Nanobody recognition of a mixed greasy and charged site on a Mycoplasmopsis ABM domain-containing protein

The target is an ABM domain-containing protein from Mycoplasmopsis, and the sequence used here may be only one domain of it. These structures and binding effects are all calculated; none has been measured.

Target sequence: MIYAIFRKVKIKLESKSIFEKTVSLWIDEVKKEEYNLSFDGYWVNDNTFIFMERWSTLEKYKKFAKKEEVILQWKSLAKYFSEEIKTYEGNTIC

The binder is a nanobody of 120 residues, numbered sequentially along the chain rather than by an antibody scheme.

Starting binder sequence: QVQLQESGGGLVQPGGSLRLSCAASGSIFRSGYSGWYRQTPGNQRELVATIWGGNITGYADSLKGRFTISRENAENTVYLQMNSLKPEDTAIYYCKYRPPIGRRGRIDYWGQGTQVTVSS

Modelled complex:
């Protein structure tokens, strides 16, 4: 039905403020994509941040996510991460 | 419909600087994605720098602060400031523009390229 992505990241303490500003702008850009249904980010504690994305289909998500400029932007954000991203993704039930 | 023209390339010594310009003509929406790419003979184009709406920028890791992308919306122009140039920066530099998503979306426009040569 729809495709959901959940990403859990830990943010370097010294980068928290710049990360929060930067990620907010990135979320706004991704939400302009026609097939993005939602994209939210939130803190679950003082250094752990969650990304939640919903896309109309896996195919539409992959077409966007494979673009070099999108990959580069995620790499730029990853400079603020202190640990590997934990990612879970899949089709929703119904 | 949109035409992109790069300029500002040329021959420069190592350690020098150049500023590339990508001027857009035609009716285009100024927000959206713009990027600079470069290509050496026998290789694929590689992404150098990106600028999105809200002026979010991204850079290839190998550039480590030597290049700065910017956009002047009043002039329909995207710039790449290139400092501390090295011989390995020698390439043809291309700009790319993708308008904001609309009914026809996913139209990528490319410039013709401008040569940058870094040599002593």
């Amino acid at each position: 039905m729809i495709y959901a992505i959940f990403r859990k990241v830990k943010i370097k303490l010294e980068s928290k403020s710049i990360f929060e500003k930067t990620v907010s702008l990135w979320i706004d850009e991704v939400k302009k994509e026609e097939y993005n249904l939602s994209f939210d980010g939130y803190w679950v504690n003082d250094n752990t941040f969650i990304f939640m994305e919903r896309w109309s289909t896996l195919e539409k998500y992959k077409k966007f996510a494979k673009k070099e400029e999108v990959i580069l932007q995620w790499k730029s954000l990853a400079k603020y991460f202190s640990e590997e991203i934990k990612t879970y993704e899949g089709n929703t039930i119904c | 419909q949109v035409q992109l023209q790069e300029s500002g390339g040329g021959l420069v010594q190592p350690g020098g600087s150049l500023r590339l310009s990508c001027a857009a003509s035609g009716s285009i929406f100024r927000s959206g994605y713009s990027g600079w790419y470069r290509q050496t003979p026998g290789n694929q184009r590689e992404l150098v720098a990106t600028i999105w709406g809200g002026n979010i920028t991204g850079y290839a890791d190998s550039l480590k602060g030597r290049f700065t992308i910017s956009r002047e919306n009043a002039e329909n122009t995207v710039y790449l400031q290139m400092n501390s140039l090295k011989p390995e920066d020698t390439a043809i530099y291309y700009c790319k523009y993708r308008p904001p998503i609309g009914r026809r979306g996913r139209i990528d426009y490319w410039g013709q390229g401008t040569q940058v040569t870094v040599s002593s």

The site poses a mixed chemical problem. Leu25, Trp26, Val70 and Leu72 of the target offer a greasy surface, but charged side chains surround it: Glu29, Glu33, Glu68 and Glu69 are acidic, while Lys32, Lys67, Lys75 and Lys79 are basic. A binder must bury nonpolar surface without stranding charges or pairing like with like. In the starting model, the binder's Trp52 lies against Trp26, Glu29, Glu69 and Val70 and hydrogen-bonds to Gln73, while its Ile56 covers Leu25, Trp26 and Gln73. Binder Tyr33 rests on Glu69, and Leu47 and Thr50 extend the contact over Leu72. Around this core, binder Lys96 and Arg98 form salt bridges with Glu69, and Asp61 forms one with Lys79. Arg98 also sits near Lys67, a pairing of like charges.

1. The first variant carries the substitution P100S in CDR3, the third binding loop. Computed binding goes up relative to the starting design, so Ser100 is carried forward in the current lead. Pro100 has no steady contact with the target, whereas Ser100 rests against the target's Lys32. In exchange, the neighboring Ile101 of the binder gives up its contact with Glu33. A small polar side chain probably suits the charged surroundings of Lys32 better than proline does, though the gain in contact is modest.

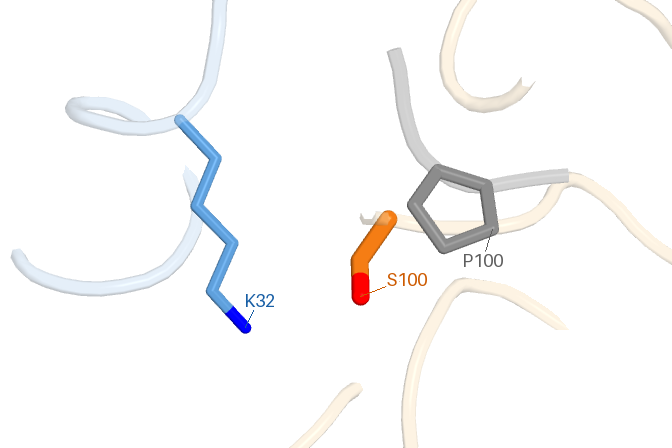
Close-up of P100S with the target's Lys32; the old side chain is gray, the new one orange and the target residue blue. Each close-up shows one of several predicted models, with close polar atoms joined by dashes; some don't hold up in repeat predictions, and the text doesn't count them.

2. Y59V replaces an aromatic residue at the edge of CDR2, the second binding loop. Computed binding goes down sharply, and Tyr59 stays in the current lead. Both the tyrosine and the valine graze the target's Leu72 and Ser76 only lightly, so the direct contacts do not explain so large a loss.

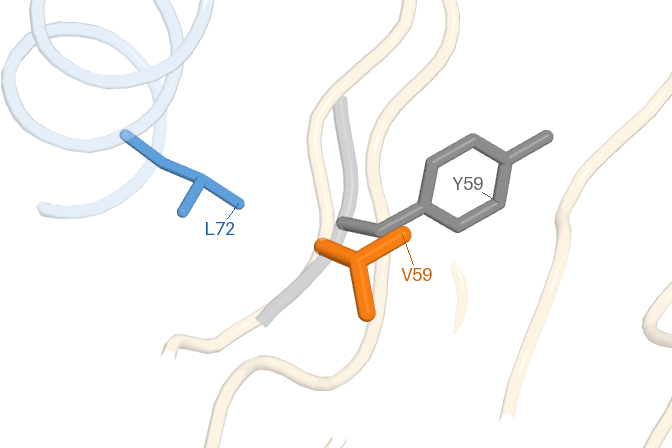
Close-up of Y59V, with the target's Leu72 drawn.

3. In CDR3, the substitution R106L exchanges a long, positively charged side chain for a nonpolar one. Computed binding falls by a large margin, and the current lead keeps Arg106. The arginine shows no steady contact with the target in that lead, and the leucine variant has no reliably modelled placement. Loss of positive charge near an acidic stretch of the target may contribute, but the contacts themselves leave the result unexplained.

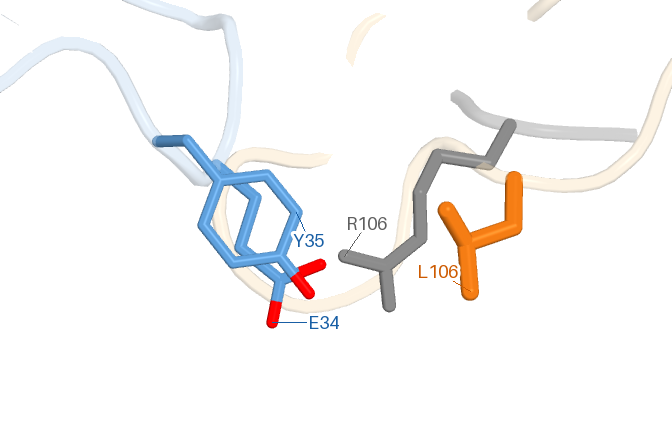
Close-up of R106L, with the target's Glu34 and Tyr35 drawn.

4. The next variant, G58R, puts a large charged side chain where CDR2 has only a glycine. Against the current lead, computed binding drops steeply, and Gly58 is retained. The glycine lies lightly against the target's Leu72, Gln73 and Ser76, and the arginine variant yields no dependable pose. The likely difficulty is size: a residue already this near the target leaves little room for a long side chain.

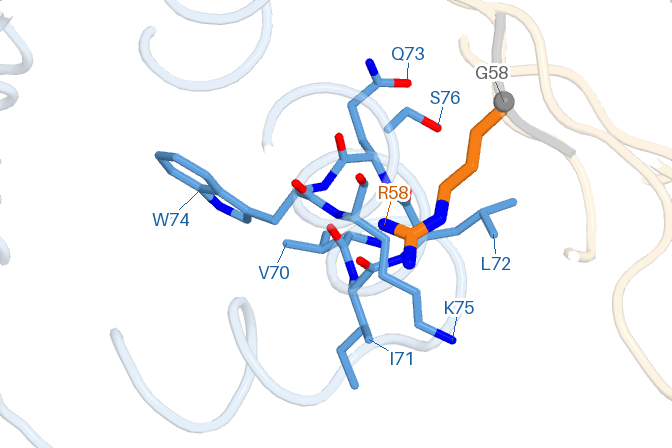
Close-up of G58R, the variant laid onto the earlier design's pose, with the target's Val70, Ile71, Leu72, Gln73, Trp74, Lys75 and Ser76 drawn.

5. Y33A trims a CDR1 tyrosine back to a methyl group. The result is a large fall in computed binding, which leaves Tyr33 in place. In the current lead this residue lies against the target's Glu69; the alanine variant has no trustworthy pose in which to look for a replacement contact. Alanine is probably too small to supply the surface that the aromatic ring provides.

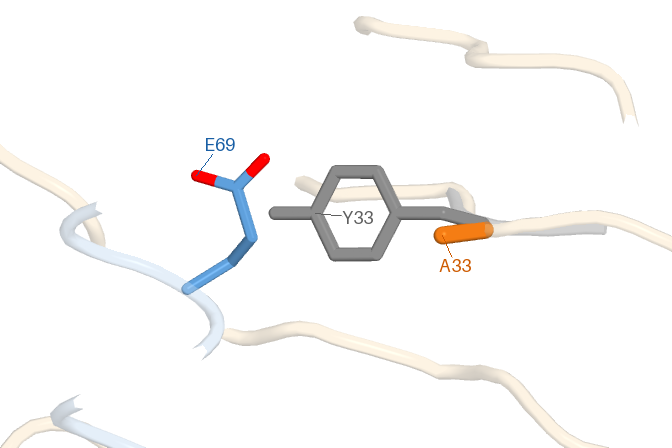
Close-up of Y33A, the variant laid onto the earlier design's pose, with the target's Glu69 drawn.

6. With G54Y, a bulky aromatic side chain enters the tip region of CDR2. Computed binding goes down by a wide margin, so the current lead is unchanged. Gly54 makes only slight contact with the target's Leu25, and no confident placement emerges for the tyrosine. Although Leu25 is a plausible partner for an aromatic ring, the added bulk probably cannot be accommodated beside it.

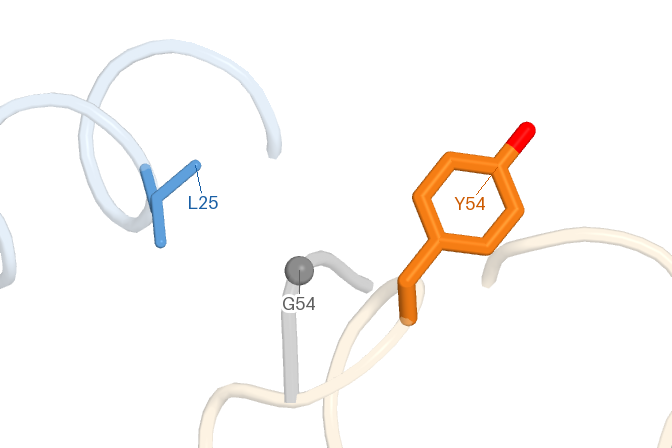
Close-up of G54Y, with the target's Leu25 drawn.

7. Y59L returns to the edge of CDR2, this time with a larger nonpolar side chain than valine. Again computed binding goes down greatly, and Tyr59 remains. The tyrosine it replaces only brushes the target's Leu72 and Ser76, while the leucine variant cannot be placed reliably. As with valine, the visible contacts do not account for the size of the loss.

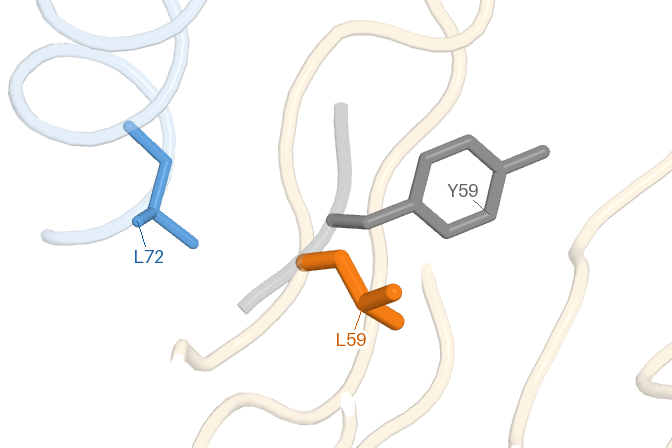
Close-up of Y59L, with the target's Leu72 drawn.

8. I56L exchanges one nonpolar CDR2 side chain for another of the same size but different branching. Computed binding goes up, and Leu56 joins Ser100 in the current lead. Ile56 covers the target's Leu25 and Trp26; Leu56 keeps both and adds contact with Gln73. Elsewhere, the binder's Trp52 loses its contact with Val70. The change in shape probably lets the side chain reach more of the surface while preserving its nonpolar character.

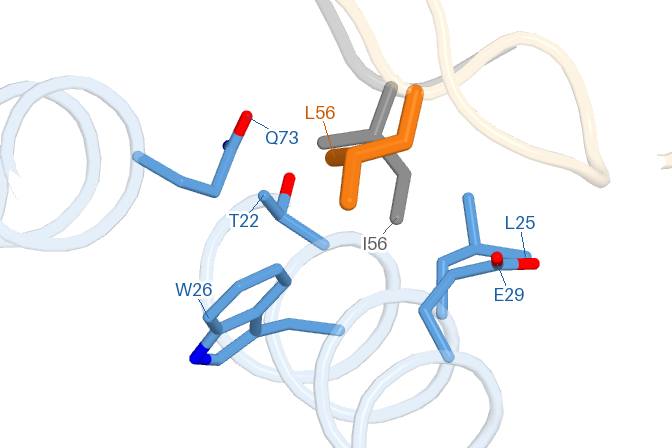
Close-up of I56L, with the target's Thr22, Leu25, Trp26, Glu29 and Gln73 drawn.

9. The substitution G58A adds a single methyl group in CDR2. Computed binding goes up once more, and Ala58 is carried forward with Ser100 and Leu56. Where glycine only grazes the target's Leu72 and Gln73, alanine settles firmly against both. A small nonpolar group appears to fill this space, in contrast to the much larger arginine tried at the same position.

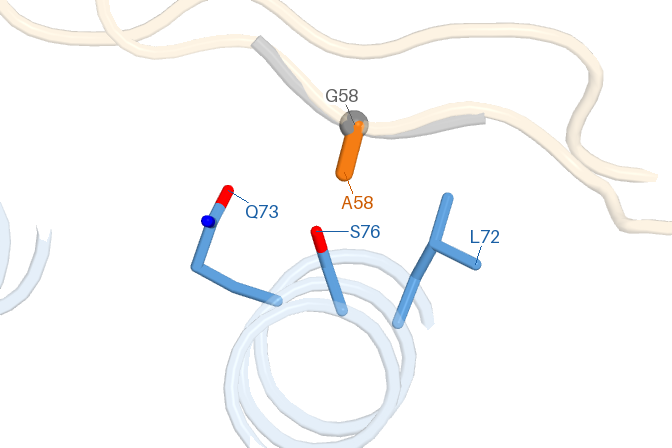
Close-up of G58A, with the target's Leu72, Gln73 and Ser76 drawn.

10. A58V enlarges that same side chain a little further. Computed binding goes down heavily, and the current lead keeps Ala58. Val58 still covers the target's Leu72 and Gln73 and even gains Ser76, while the backbone of binder Leu47 acquires a hydrogen bond to Glu68. Against this, binder Thr50 loses Glu69, Trp52 loses its hydrogen bond to Gln73, and Asp61 loses a salt bridge with Lys75. The extra bulk probably costs more in neighboring contacts than it earns locally.

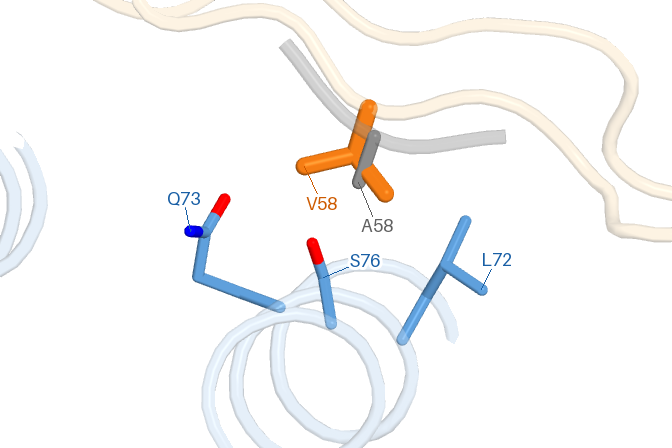
Close-up of A58V, with the target's Leu72, Gln73 and Ser76 drawn.

11. G102A adds a methyl group within CDR3. Computed binding stays about level, and the current lead is retained with Gly102. Neither glycine nor alanine makes steady contact with the target, which is consistent with the small effect of so small a change.

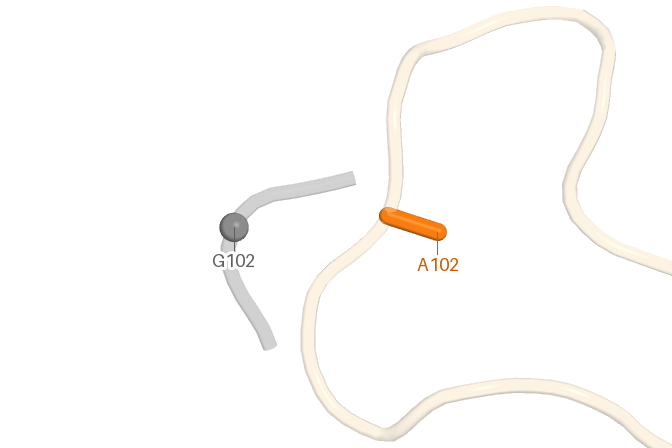
Close-up of G102A, the old binder laid onto the new pose; no target residue is close enough to be drawn.

12. I101D turns a nonpolar CDR3 residue into an acidic one. Despite the change in character, computed binding hardly moves, and Ile101 stays. In the current lead the isoleucine no longer has a steady target contact, and the aspartate gains none. A side chain with no firm partner probably has little influence on the interface, whatever its charge.

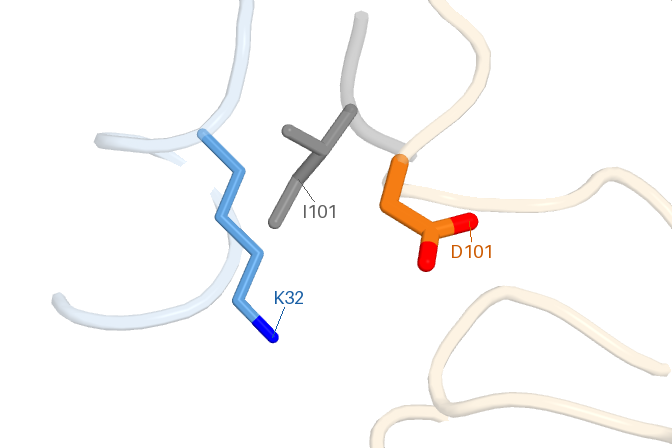
Close-up of I101D, with the target's Lys32 drawn.

13. Y59D places an acidic side chain at the edge of CDR2, now alongside Leu56 and Ala58. Computed binding is essentially unchanged, and the current lead keeps Tyr59. Tyrosine and aspartate alike touch the target's Leu72 only lightly. Binder Trp52 gains contact with Gln73, while Asp61 loses its salt bridge with Lys75. The contacts do not show why aspartate is tolerated when valine and leucine, tested in an earlier lead, are not.

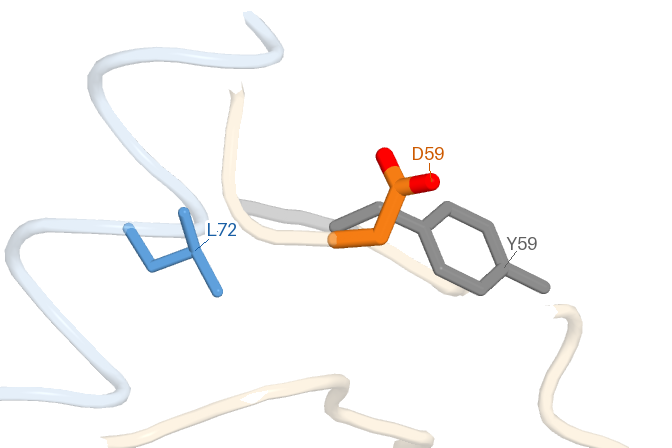
Close-up of Y59D, with the target's Leu72 drawn.

14. In G53Y, a CDR2 glycine becomes a large aromatic residue. Computed binding goes down, though less severely than in the steepest losses, and Gly53 remains. The backbone of Gly53 hydrogen-bonds to the target's Glu29; Tyr53 merely skims Glu29 and Lys32. The backbone of neighboring Gly54 takes up a bond to Glu29, Tyr33 gains one to Glu69, and Trp52 reaches Phe64. Salt bridges from Asp61 to Lys75 and from Arg98 to Glu69 disappear, however, and losing these charge pairs may outweigh the new contacts.

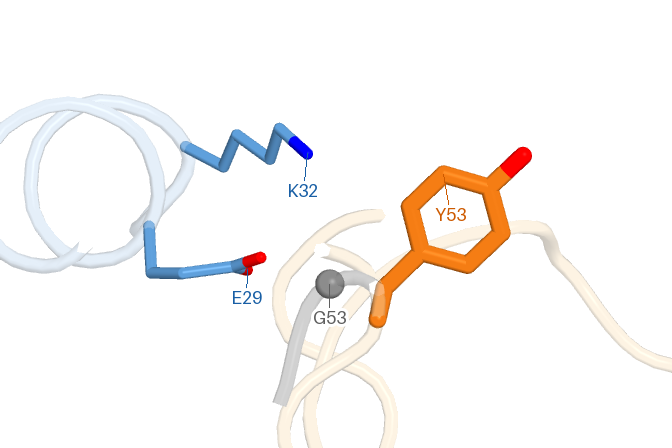
Close-up of G53Y, with the target's Glu29 and Lys32 drawn.

15. Y33K replaces the CDR1 tyrosine with a flexible, positively charged side chain. Computed binding goes down by a large amount, so Tyr33 is kept. The tyrosine lies on the target's Glu69, whereas Lys33 forms a salt bridge with the target's Glu33. Thr50 and the backbone of Leu56 gain hydrogen bonds to Gln73, and Trp52 gains Phe64, but Trp52 loses its hydrogen bond to Gln73 and Asp61 its salt bridge with Lys79. Charge attraction apparently does not replace the aromatic surface of tyrosine.

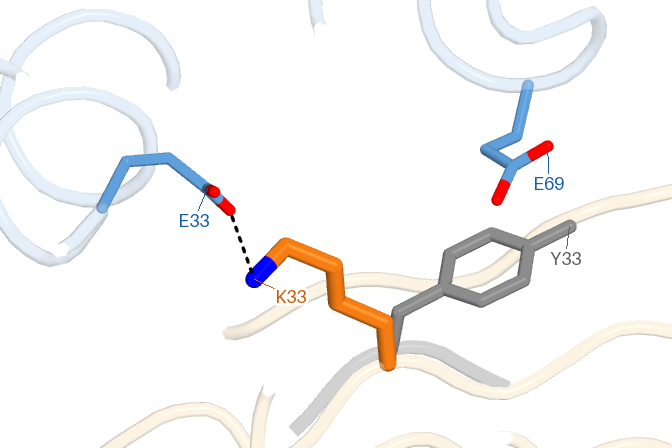
Close-up of Y33K, with the target's Glu33 and Glu69 drawn.

16. A58Q tests a longer, polar side chain in CDR2. Computed binding falls far below that of the current lead, which keeps Ala58. Gln58 holds Leu72 and gains contact and a hydrogen bond with the target's Ser76, but gives up Gln73. Arg98 gains a salt bridge with Glu33 and Asp108 one with Lys67, while Lys96 moves near the like-charged Lys67. Trp52 loses its hydrogen bond to Gln73, and Asp61 its salt bridge with Lys79. Size is again the likely problem, since the new polar contact does not compensate.

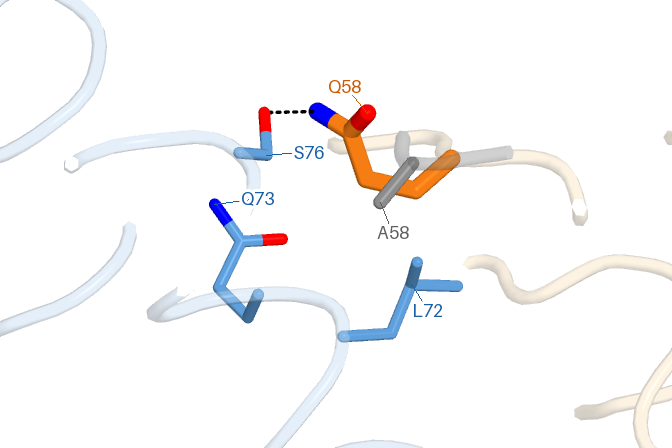
Close-up of A58Q, with the target's Leu72, Gln73 and Ser76 drawn.

The overall best design is therefore the lead from the ninth variant, carrying P100S, I56L and G58A. Its computed binding is far above that of the starting design, and its interface is modelled with confidence.

Final binder sequence: QVQLQESGGGLVQPGGSLRLSCAASGSIFRSGYSGWYRQTPGNQRELVATIWGGNLTAYADSLKGRFTISRENAENTVYLQMNSLKPEDTAIYYCKYRPSIGRRGRIDYWGQGTQVTVSS

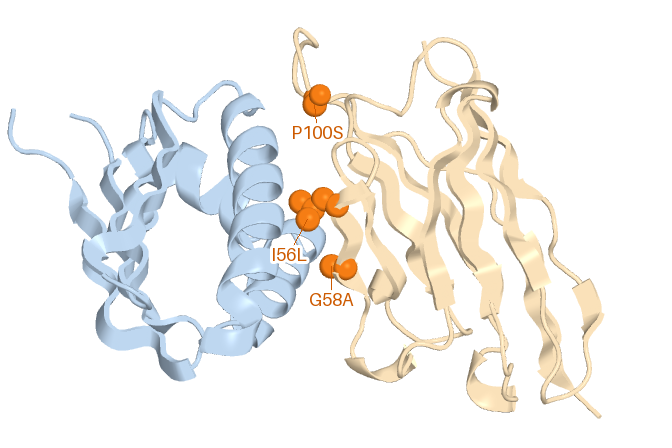
The whole final complex, with the target in pale blue, the binder in pale orange and the side chains that differ from the start as orange spheres.

The predictions favor a binder that covers the greasy surface closely and matches the charges around it. In CDR2, Trp52 spans Trp26, Glu29, Glu69 and Val70 and bonds to Gln73, while position 56 favors a nonpolar side chain, with leucine preferred over isoleucine against Leu25, Trp26 and Gln73. Position 58 wants a very small nonpolar group: alanine improves on glycine, whereas valine, glutamine and arginine all fare far worse. Glycine is also favored over tyrosine at positions 53 and 54, and in the final model the backbone of Gly53 bonds to Glu29.

In CDR1, position 33 favors tyrosine against Glu69, since neither alanine nor lysine replaces it. Around the rim, basic Lys96 and Arg98 pair with Glu69, and acidic Asp61 pairs with Lys75 and Lys79; these residues are never varied, so their individual worth remains an inference. Arg106 is worth keeping: in the final model it forms a salt bridge with Glu33 and a hydrogen bond to the backbone of Lys32, although these were not steady contacts when leucine was tested.

Some lessons are less certain. Ser100 is favored over proline, yet its contact with Lys32 is not among the firm contacts of the final model. Position 59 tolerates aspartate but not valine or leucine, for reasons the contacts do not reveal, and positions 101 and 102 appear permissive to the changes tested. Above all, the predictions advise against adding bulk where CDR2 lies close to the target, and against counting a new contact as a gain before checking what its neighbors lose.